# Designing a minibinder against arsenate reductase ArsC

A methionine sits in a surface loop of the arsenate reductase ArsC from Nitrospirales, with a histidine close by on either side. Our starting design, a 63-residue minibinder, lays two helices against this site.

The target sequence: MSTPAKKSVFFLCTGNSCRSQMAEGFLRHLARDRYEVSSAGTHPMGLHSRAVETMQDINIDISDQRSQSIDEFEGVSFDYVVTVCDRAKESCPTTPVGGTRTHWSIDDPTSVIGSGDQRQAEFERVRDIIGERVKQFIQKDSNKT

The starting binder: QTIQELENNLKELKIKLKVIKKKIKKVKNDPKMHKFYKHIRKQILSFMDDIKLVIRRKKKALQ

Predicted structure:
Amino acid sequence: MSTPAKKSVFFLCTGNSCRSQMAEGFLRHLARDRYEVSSAGTHPMGLHSRAVETMQDINIDISDQRSQSIDEFEGVSFDYVVTVCDRAKESCPTTPVGGTRTHWSIDDPTSVIGSGDQRQAEFERVRDIIGERVKQFIQKDSNKT
Amino acid sequence: QTIQELENNLKELKIKLKVIKKKIKKVKNDPKMHKFYKHIRKQILSFMDDIKLVIRRKKKALQ
């Protein structure tokens, strides 16, 4: 079957452990037929176990996703590059990866100091924000051309 | 995530933690970079705590 090529989307955060992983999971889950999705970090730390559990709570399985270095994408271009960071609270990562650039200002839930319940609540809050941003992204892209 | 994958991740984070501690010392005269690496250290420590909890739960479930 000949179909238009999928658009490629690259999500970047510092650790590639939570925020970019959740975004990858949402976009793949919601629109796998339209997008080819990747994510990476400038300081990859592994796929966060709490992020895996938090996404499982809404039936999105990200347990097979990889935490990987932006260096693995040297010379690669994407249709969209989405940097996920809070510029007010952290140094946002940059990348030589090509593509139309967008920035999502989203808190890093992995930096929260507190009880397991407080950390879990922050992961859930950030998950829901990222899910909404992904839905808005899909809608905006569908309205183009 | 298997217990072995989690244990490997914990080992890698311990190595990264050593590197980040050295970087914090190296950049003490650069406030922006000092704050940046201290933030990464906090992320690593918090992540290591969560991995230990998940490993403990998975091992208990095998008993």

The methionine is the target's Met45, flanked by His43 and His48. Binder residues Leu13, Gln43, Ile44 and Phe47 gather around it, while farther along the second helix, Asp50 forms salt bridges with the target's Arg50 and Arg119. All structures and binding changes here are computed predictions, unconfirmed by measurement.

## Trial 1: Leu53 to Glu, Val54 to Ile

The predicted effect on binding is favorable. The binder's Leu53 had no steady partner, whereas Glu forms a salt bridge with the target's Arg50. Ile54 reaches farther than Val, turning a glancing contact with the target's Ser49 and Glu53 into packing. Either could explain the gain, and both carry forward.

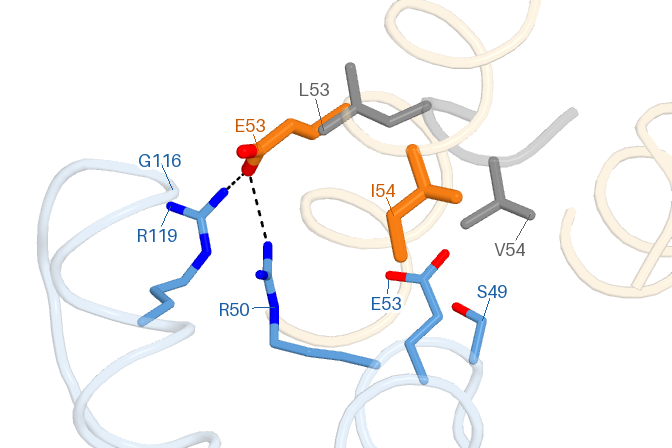
Leu53 to Glu and Val54 to Ile near the target's Ser49, Arg50 and Glu53, with old side chains gray, new ones orange and target residues blue. Each close-up shows one of several predicted models, with close polar atoms joined by dashes; the text counts only contacts that most of the models share.

## Trial 2: Lys16 to Asp, Ile44 to Val, Glu53 to Arg

With these substitutions, the binder is expected to bind much less tightly. Asp16 loses the lysine's hydrogen bond to the backbone of the target's Pro44, and Val44 only grazes Met45. Arg53 trades a salt bridge for a positive charge beside the target's Arg119. All three are plausible liabilities.

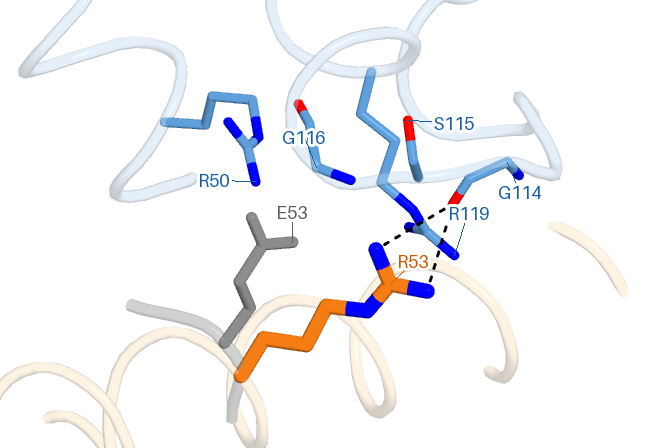
Glu53 to Arg, with the target's Arg50 and Arg119.

## Trial 3: Ile44 to Met

Against the best design so far, Met44 likely wins on binding. Both side chains pack against the target's Met45, so the contacts alone don't explain the gain. Perhaps the longer, flexible methionine fits its neighbor more snugly. Met44 is kept.

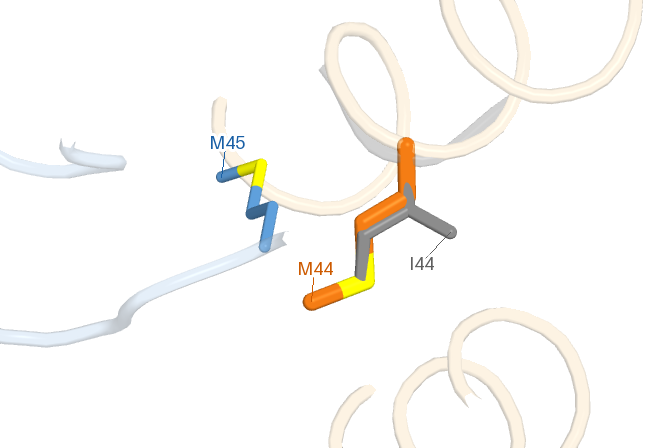
Ile44 to Met, beside the target's Met45.

## Trial 4: Leu6 to Ala, Ile20 to Met, Met44 to Gln

This set is a large predicted step back. Ala6 loses a faint contact with the target's Ser49, and Met20 brushes His43 as Ile did. Gln44 still lies against the target's Met45, but its polar amide may suit that greasy side chain poorly. The other two substitutions could also disturb the binder's own packing.

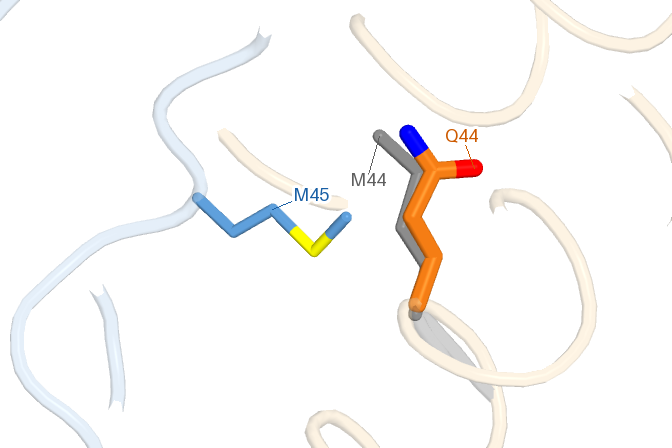
Met44 to Gln, beside the target's Met45.

## Trial 5: Leu13 to Phe, Phe47 to Ile

The modelled effect on binding is strongly unfavorable. Phe47 spanned the target's loop from Met45 to His48, but Ile holds only His48. Phe13 still meets Met45, yet the whole binder shifts and its Lys16 loses the hydrogen bond to Pro44. Reshaping two neighbors of Met45 at once may spoil the fit.

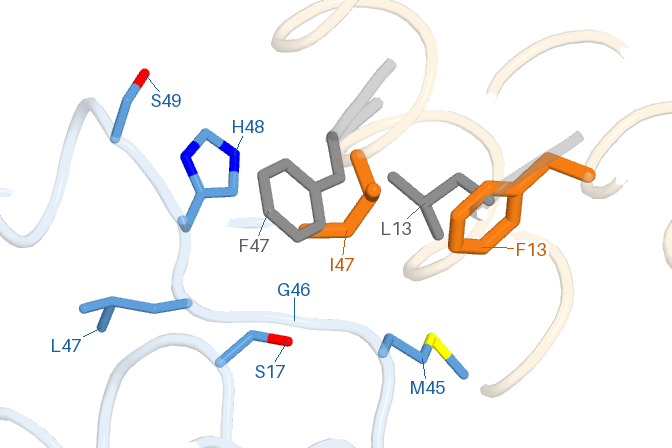
Leu13 to Phe and Phe47 to Ile, along the target's loop from Met45 to His48.

## Trial 6: Ile40 to Val, Asp50 to Thr

With this pair, the binder is expected to bind less tightly. Val40 keeps the target's His43 but lets go of Thr14 and Met45. Thr50 still touches His48, but being neutral, it cannot form salt bridges with the target's Arg50 and Arg119. The lost charge is a natural suspect, though it isn't tested alone.

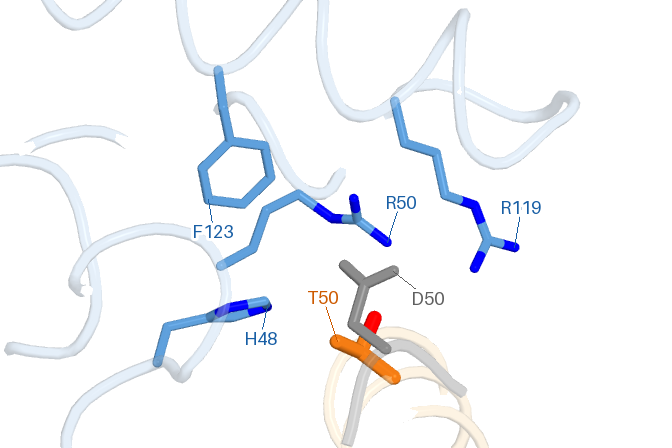
Asp50 to Thr, among the target's His48, Arg50 and Arg119.

## Trial 7: Phe47 to Leu, Ile51 to Leu

These two likely lose to the best design so far on binding. The binder's new Leu47 retains the target's Met45 and His48 but misses Gly46 and Leu47 between them, perhaps for lack of a broad, flat ring. Position 51 skims the target's Ser49 either way.

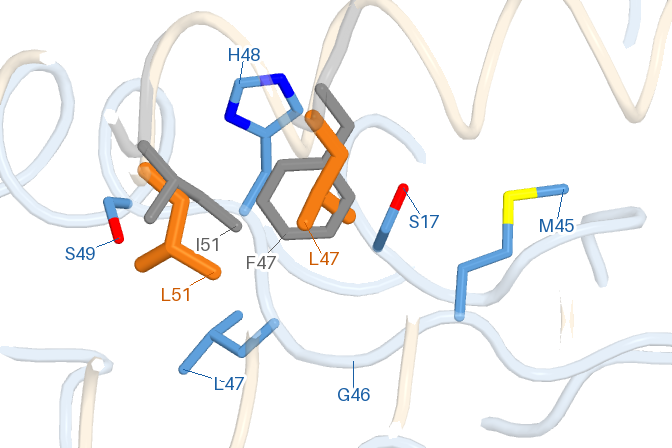
Phe47 to Leu and Ile51 to Leu, near the target's Met45, His48 and Ser49.

## Trial 8: Tyr37 to Phe, Ser46 to Asn, Asp50 to Glu

The prediction is a regression from the best design so far. Much is preserved: Phe37 still brushes the target's His43, Asn46 keeps the hydrogen bond to the Thr110 backbone, and Glu50 pairs with both arginines. But packing against Thr110 and Arg119 fades, and the binder's Glu53 loses its salt bridge. The longer side chains at 46 and 50 may fit less neatly.

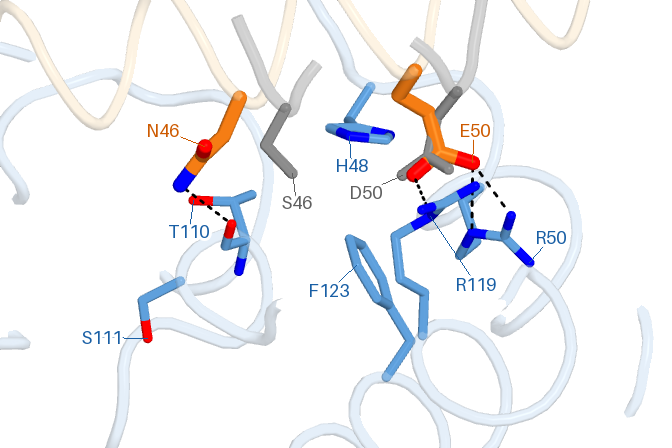
Ser46 to Asn and Asp50 to Glu, with the target's Arg50, Thr110 and Arg119.

## Trial 9: Phe47 to Asn, Arg57 to Phe

The computed effect on binding is very unfavorable. Small, polar Asn47 keeps only His48 from the target loop that Phe covered. Phe57 gives up the arginine's salt bridge with the target's Glu53 and finds no steady replacement. A hydrophobic contact and a charge pair go together, so their costs can't be separated.

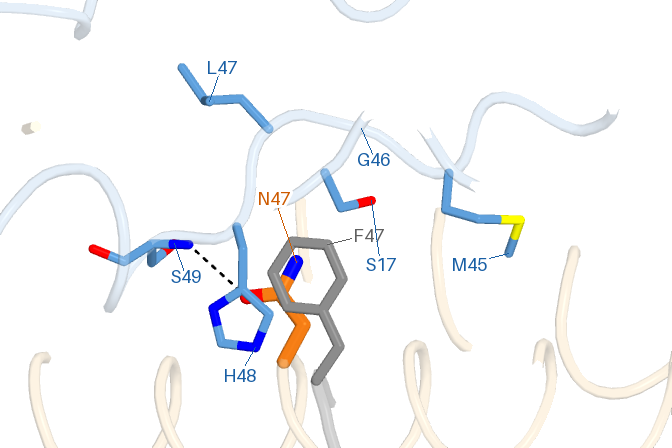
Phe47 to Asn, facing the target's Met45 and His48.

## Trial 10: Phe47 to Ile

With this substitution alone, the binder is expected to bind less tightly. Ile packs against the target's Met45 and His48 but loses Gly46 and Leu47, suggesting that the ring's wider coverage helps in this design. The drop is milder than in trial 5, so Phe13 probably added to that loss.

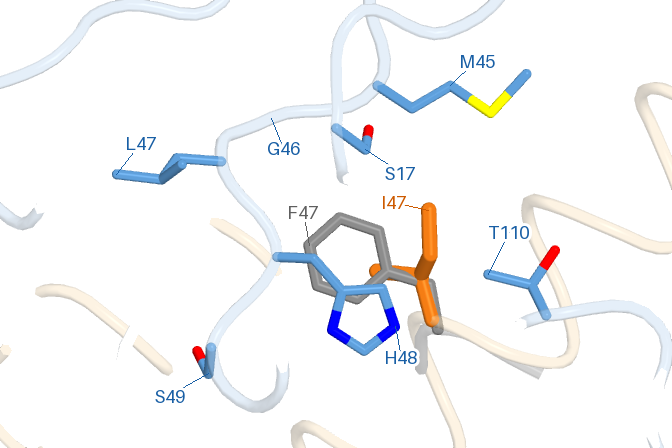
Phe47 to Ile, with the target's Met45, His48 and Thr110.

## Trial 11: Ser46 to Leu, Ile54 to Leu

Against the best design so far, this pair likely loses on binding. Leu46 reaches the target's Ser111 and Ile113, but has no hydroxyl to bond with the Thr110 backbone. Leu54 keeps the target's Glu53 and drops Ser49, while the binder's Glu53 loses its salt bridge. The new packing apparently doesn't repay these losses.

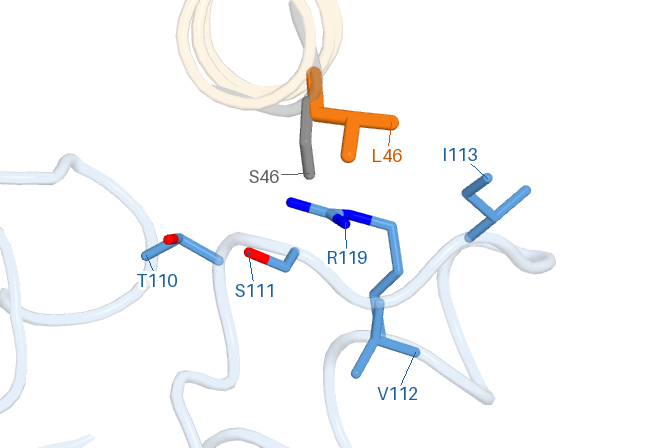
Ser46 to Leu, near the target's Thr110, Ser111 and Ile113.

## Trial 12: Phe47 to Gly

Predicted binding takes a step back. Without a side chain, position 47 scarcely reaches the target's His48, and the binder's Phe36 and Ile40 lose some packing too. Glycine also tends to destabilize helices. The contacts don't explain why removing the entire ring costs only moderately.

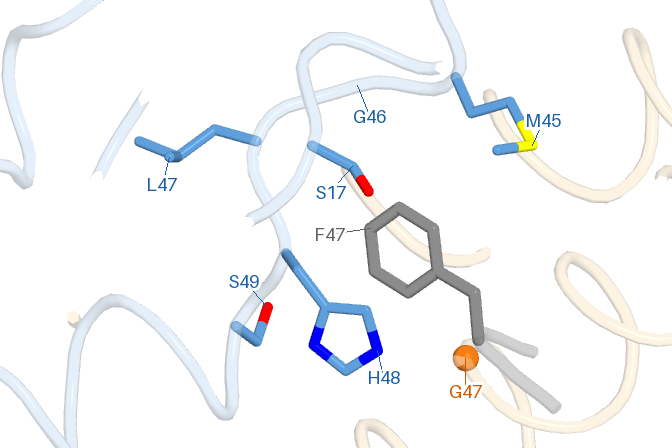
Phe47 to Gly, opposite the target's loop from Met45 to His48.

## Trial 13: Ile20 to Asn, Tyr37 to Leu, Phe47 to Tyr

The predicted effect on binding is unfavorable. Tyr47 adds hydrogen bonds to the target's backbone at Leu47 and His48, but no longer packs against Met45. Asn20 and Leu37 both lose light contact with the target's His43. The cost could lie in any of these, so tyrosine itself isn't ruled out.

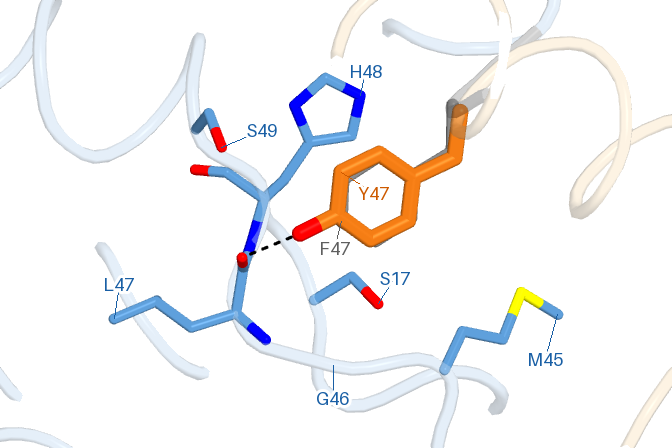
Phe47 to Tyr, with the target's Met45, Leu47 and His48.

## Trial 14: Asn9 to His, Ile40 to Val, Phe47 to Ile

With these three, the binder is expected to bind more tightly. Where Asn9 only brushed the target's Leu47, His9 hydrogen-bonds to the Met45 backbone and packs against Gly46. Val40 holds the target's His43 and Met45, and Ile47 touches Met45, His48 and now Thr110. The binder's His39 also gains a hydrogen bond to Glu90, although its Glu53 loses the salt bridge.

Ile47 lost on its own, so context evidently matters. His9 may cover the part of the loop that Phe47 vacates, but no variant isolates it. All three substitutions carry forward.

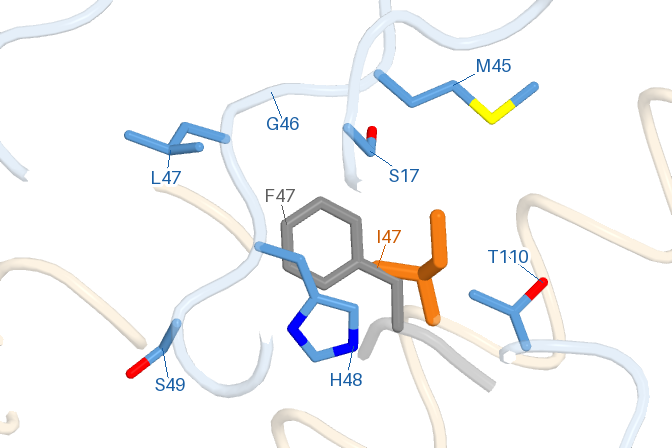
Phe47 to Ile, between the target's Met45, His48 and Thr110.

## Trial 15: Val40 to Tyr, Ile47 to Gln, Asp50 to Gln

This set likely loses heavily to the best design so far on binding. The variant has no reliable predicted placement, so its contacts can't be read. It puts a bulky ring where Val met the target's His43, a polar group where Ile met Met45, and a neutral one where Asp paired with the arginines. Any could contribute.

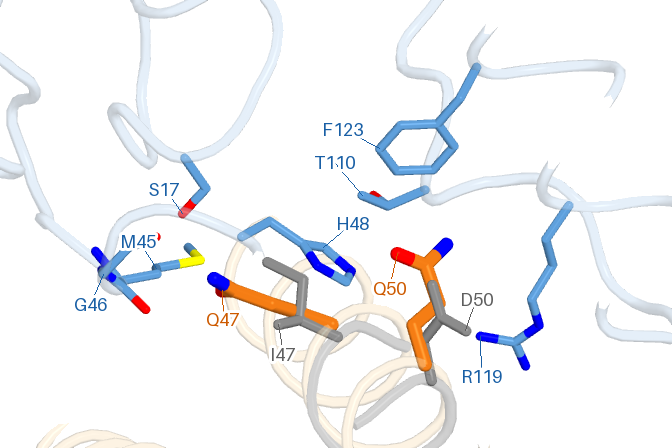
Ile47 to Gln and Asp50 to Gln, overlaid on the earlier design's pose near the target's Met45, His48 and Arg119.

## Trial 16: Ile20 to Glu

The prediction is a sharp regression from the best design so far. Ile20 only grazed the target's His43, and Glu has no steady partner, a change too small to explain the result. Ile20 may help hold the binder's helices together, a job that would suit a charged residue poorly.

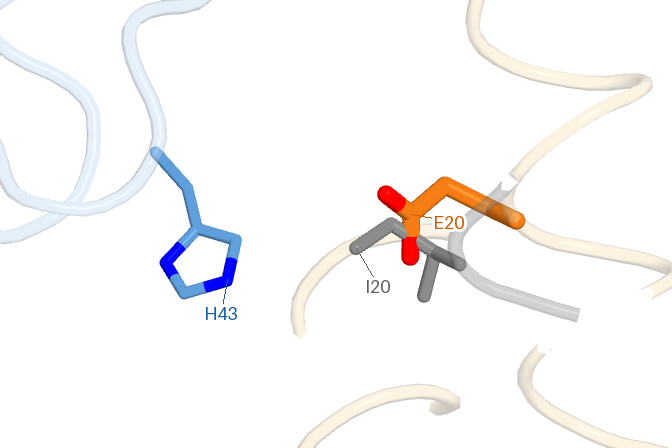
Ile20 to Glu, near the target's His43.

## Trial 17: Lys23 to Glu

The predicted effect on binding is essentially nil. Neither side chain makes steady contact with the target, which is probably why reversing the charge matters so little. The design keeps Lys23.

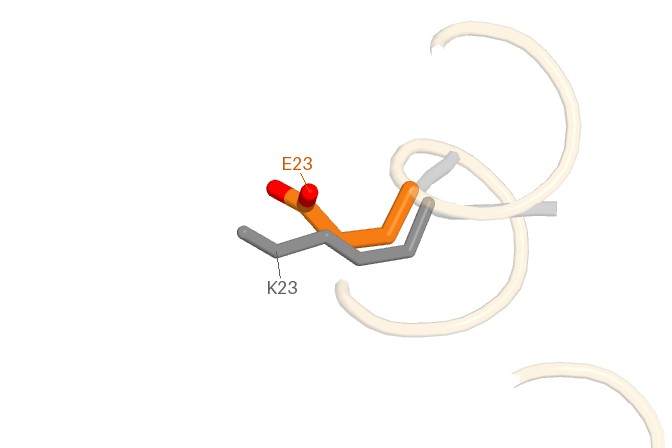
Lys23 to Glu, with no target residue close enough to draw.

## The final design

The best design overall comes from trial 14 and carries His9, Val40, Met44, Ile47, Glu53 and Ile54. It has a confidently modelled interface and is predicted to bind far better than the start.

Its sequence: QTIQELENHLKELKIKLKVIKKKIKKVKNDPKMHKFYKHVRKQMLSIMDDIKEIIRRKKKALQ

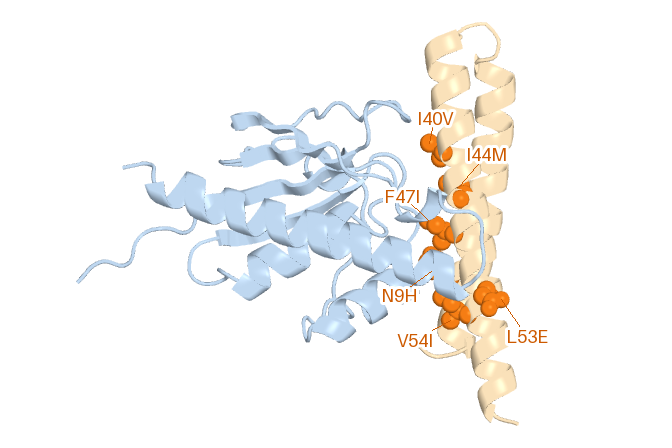
The final complex, with the target pale blue, the binder pale orange and side chains that differ from the start as orange spheres.

## What this target wants from a binder

The predictions favor a hydrophobic cradle for the target's Met45, built from binder positions 13, 40, 44 and 47. Met beats Ile at 44. At 47, Phe leads the alternatives tried until Ile arrives together with His9 and Val40. The binder's His9 and Lys16 add hydrogen bonds to the loop's backbone, while Phe36 and Tyr37 pack against the target's His43.

Beside this cradle, the predictions favor short polar side chains: Ser46 for the target's Thr110 backbone, and Asp50 for its His48, Arg50 and Arg119. The binder's Gln43 bonds to the target's Asp108. Glu53 and Ile54 help as a pair, although the Glu53 salt bridge does not persist in the final model.

The clearest things to avoid are a negative charge at binder position 20 and glycine at 47. Polar amides at 44 or 47, Phe at 13, a neutral residue at 50 and Arg at 53 also look risky, though each appears only alongside other substitutions.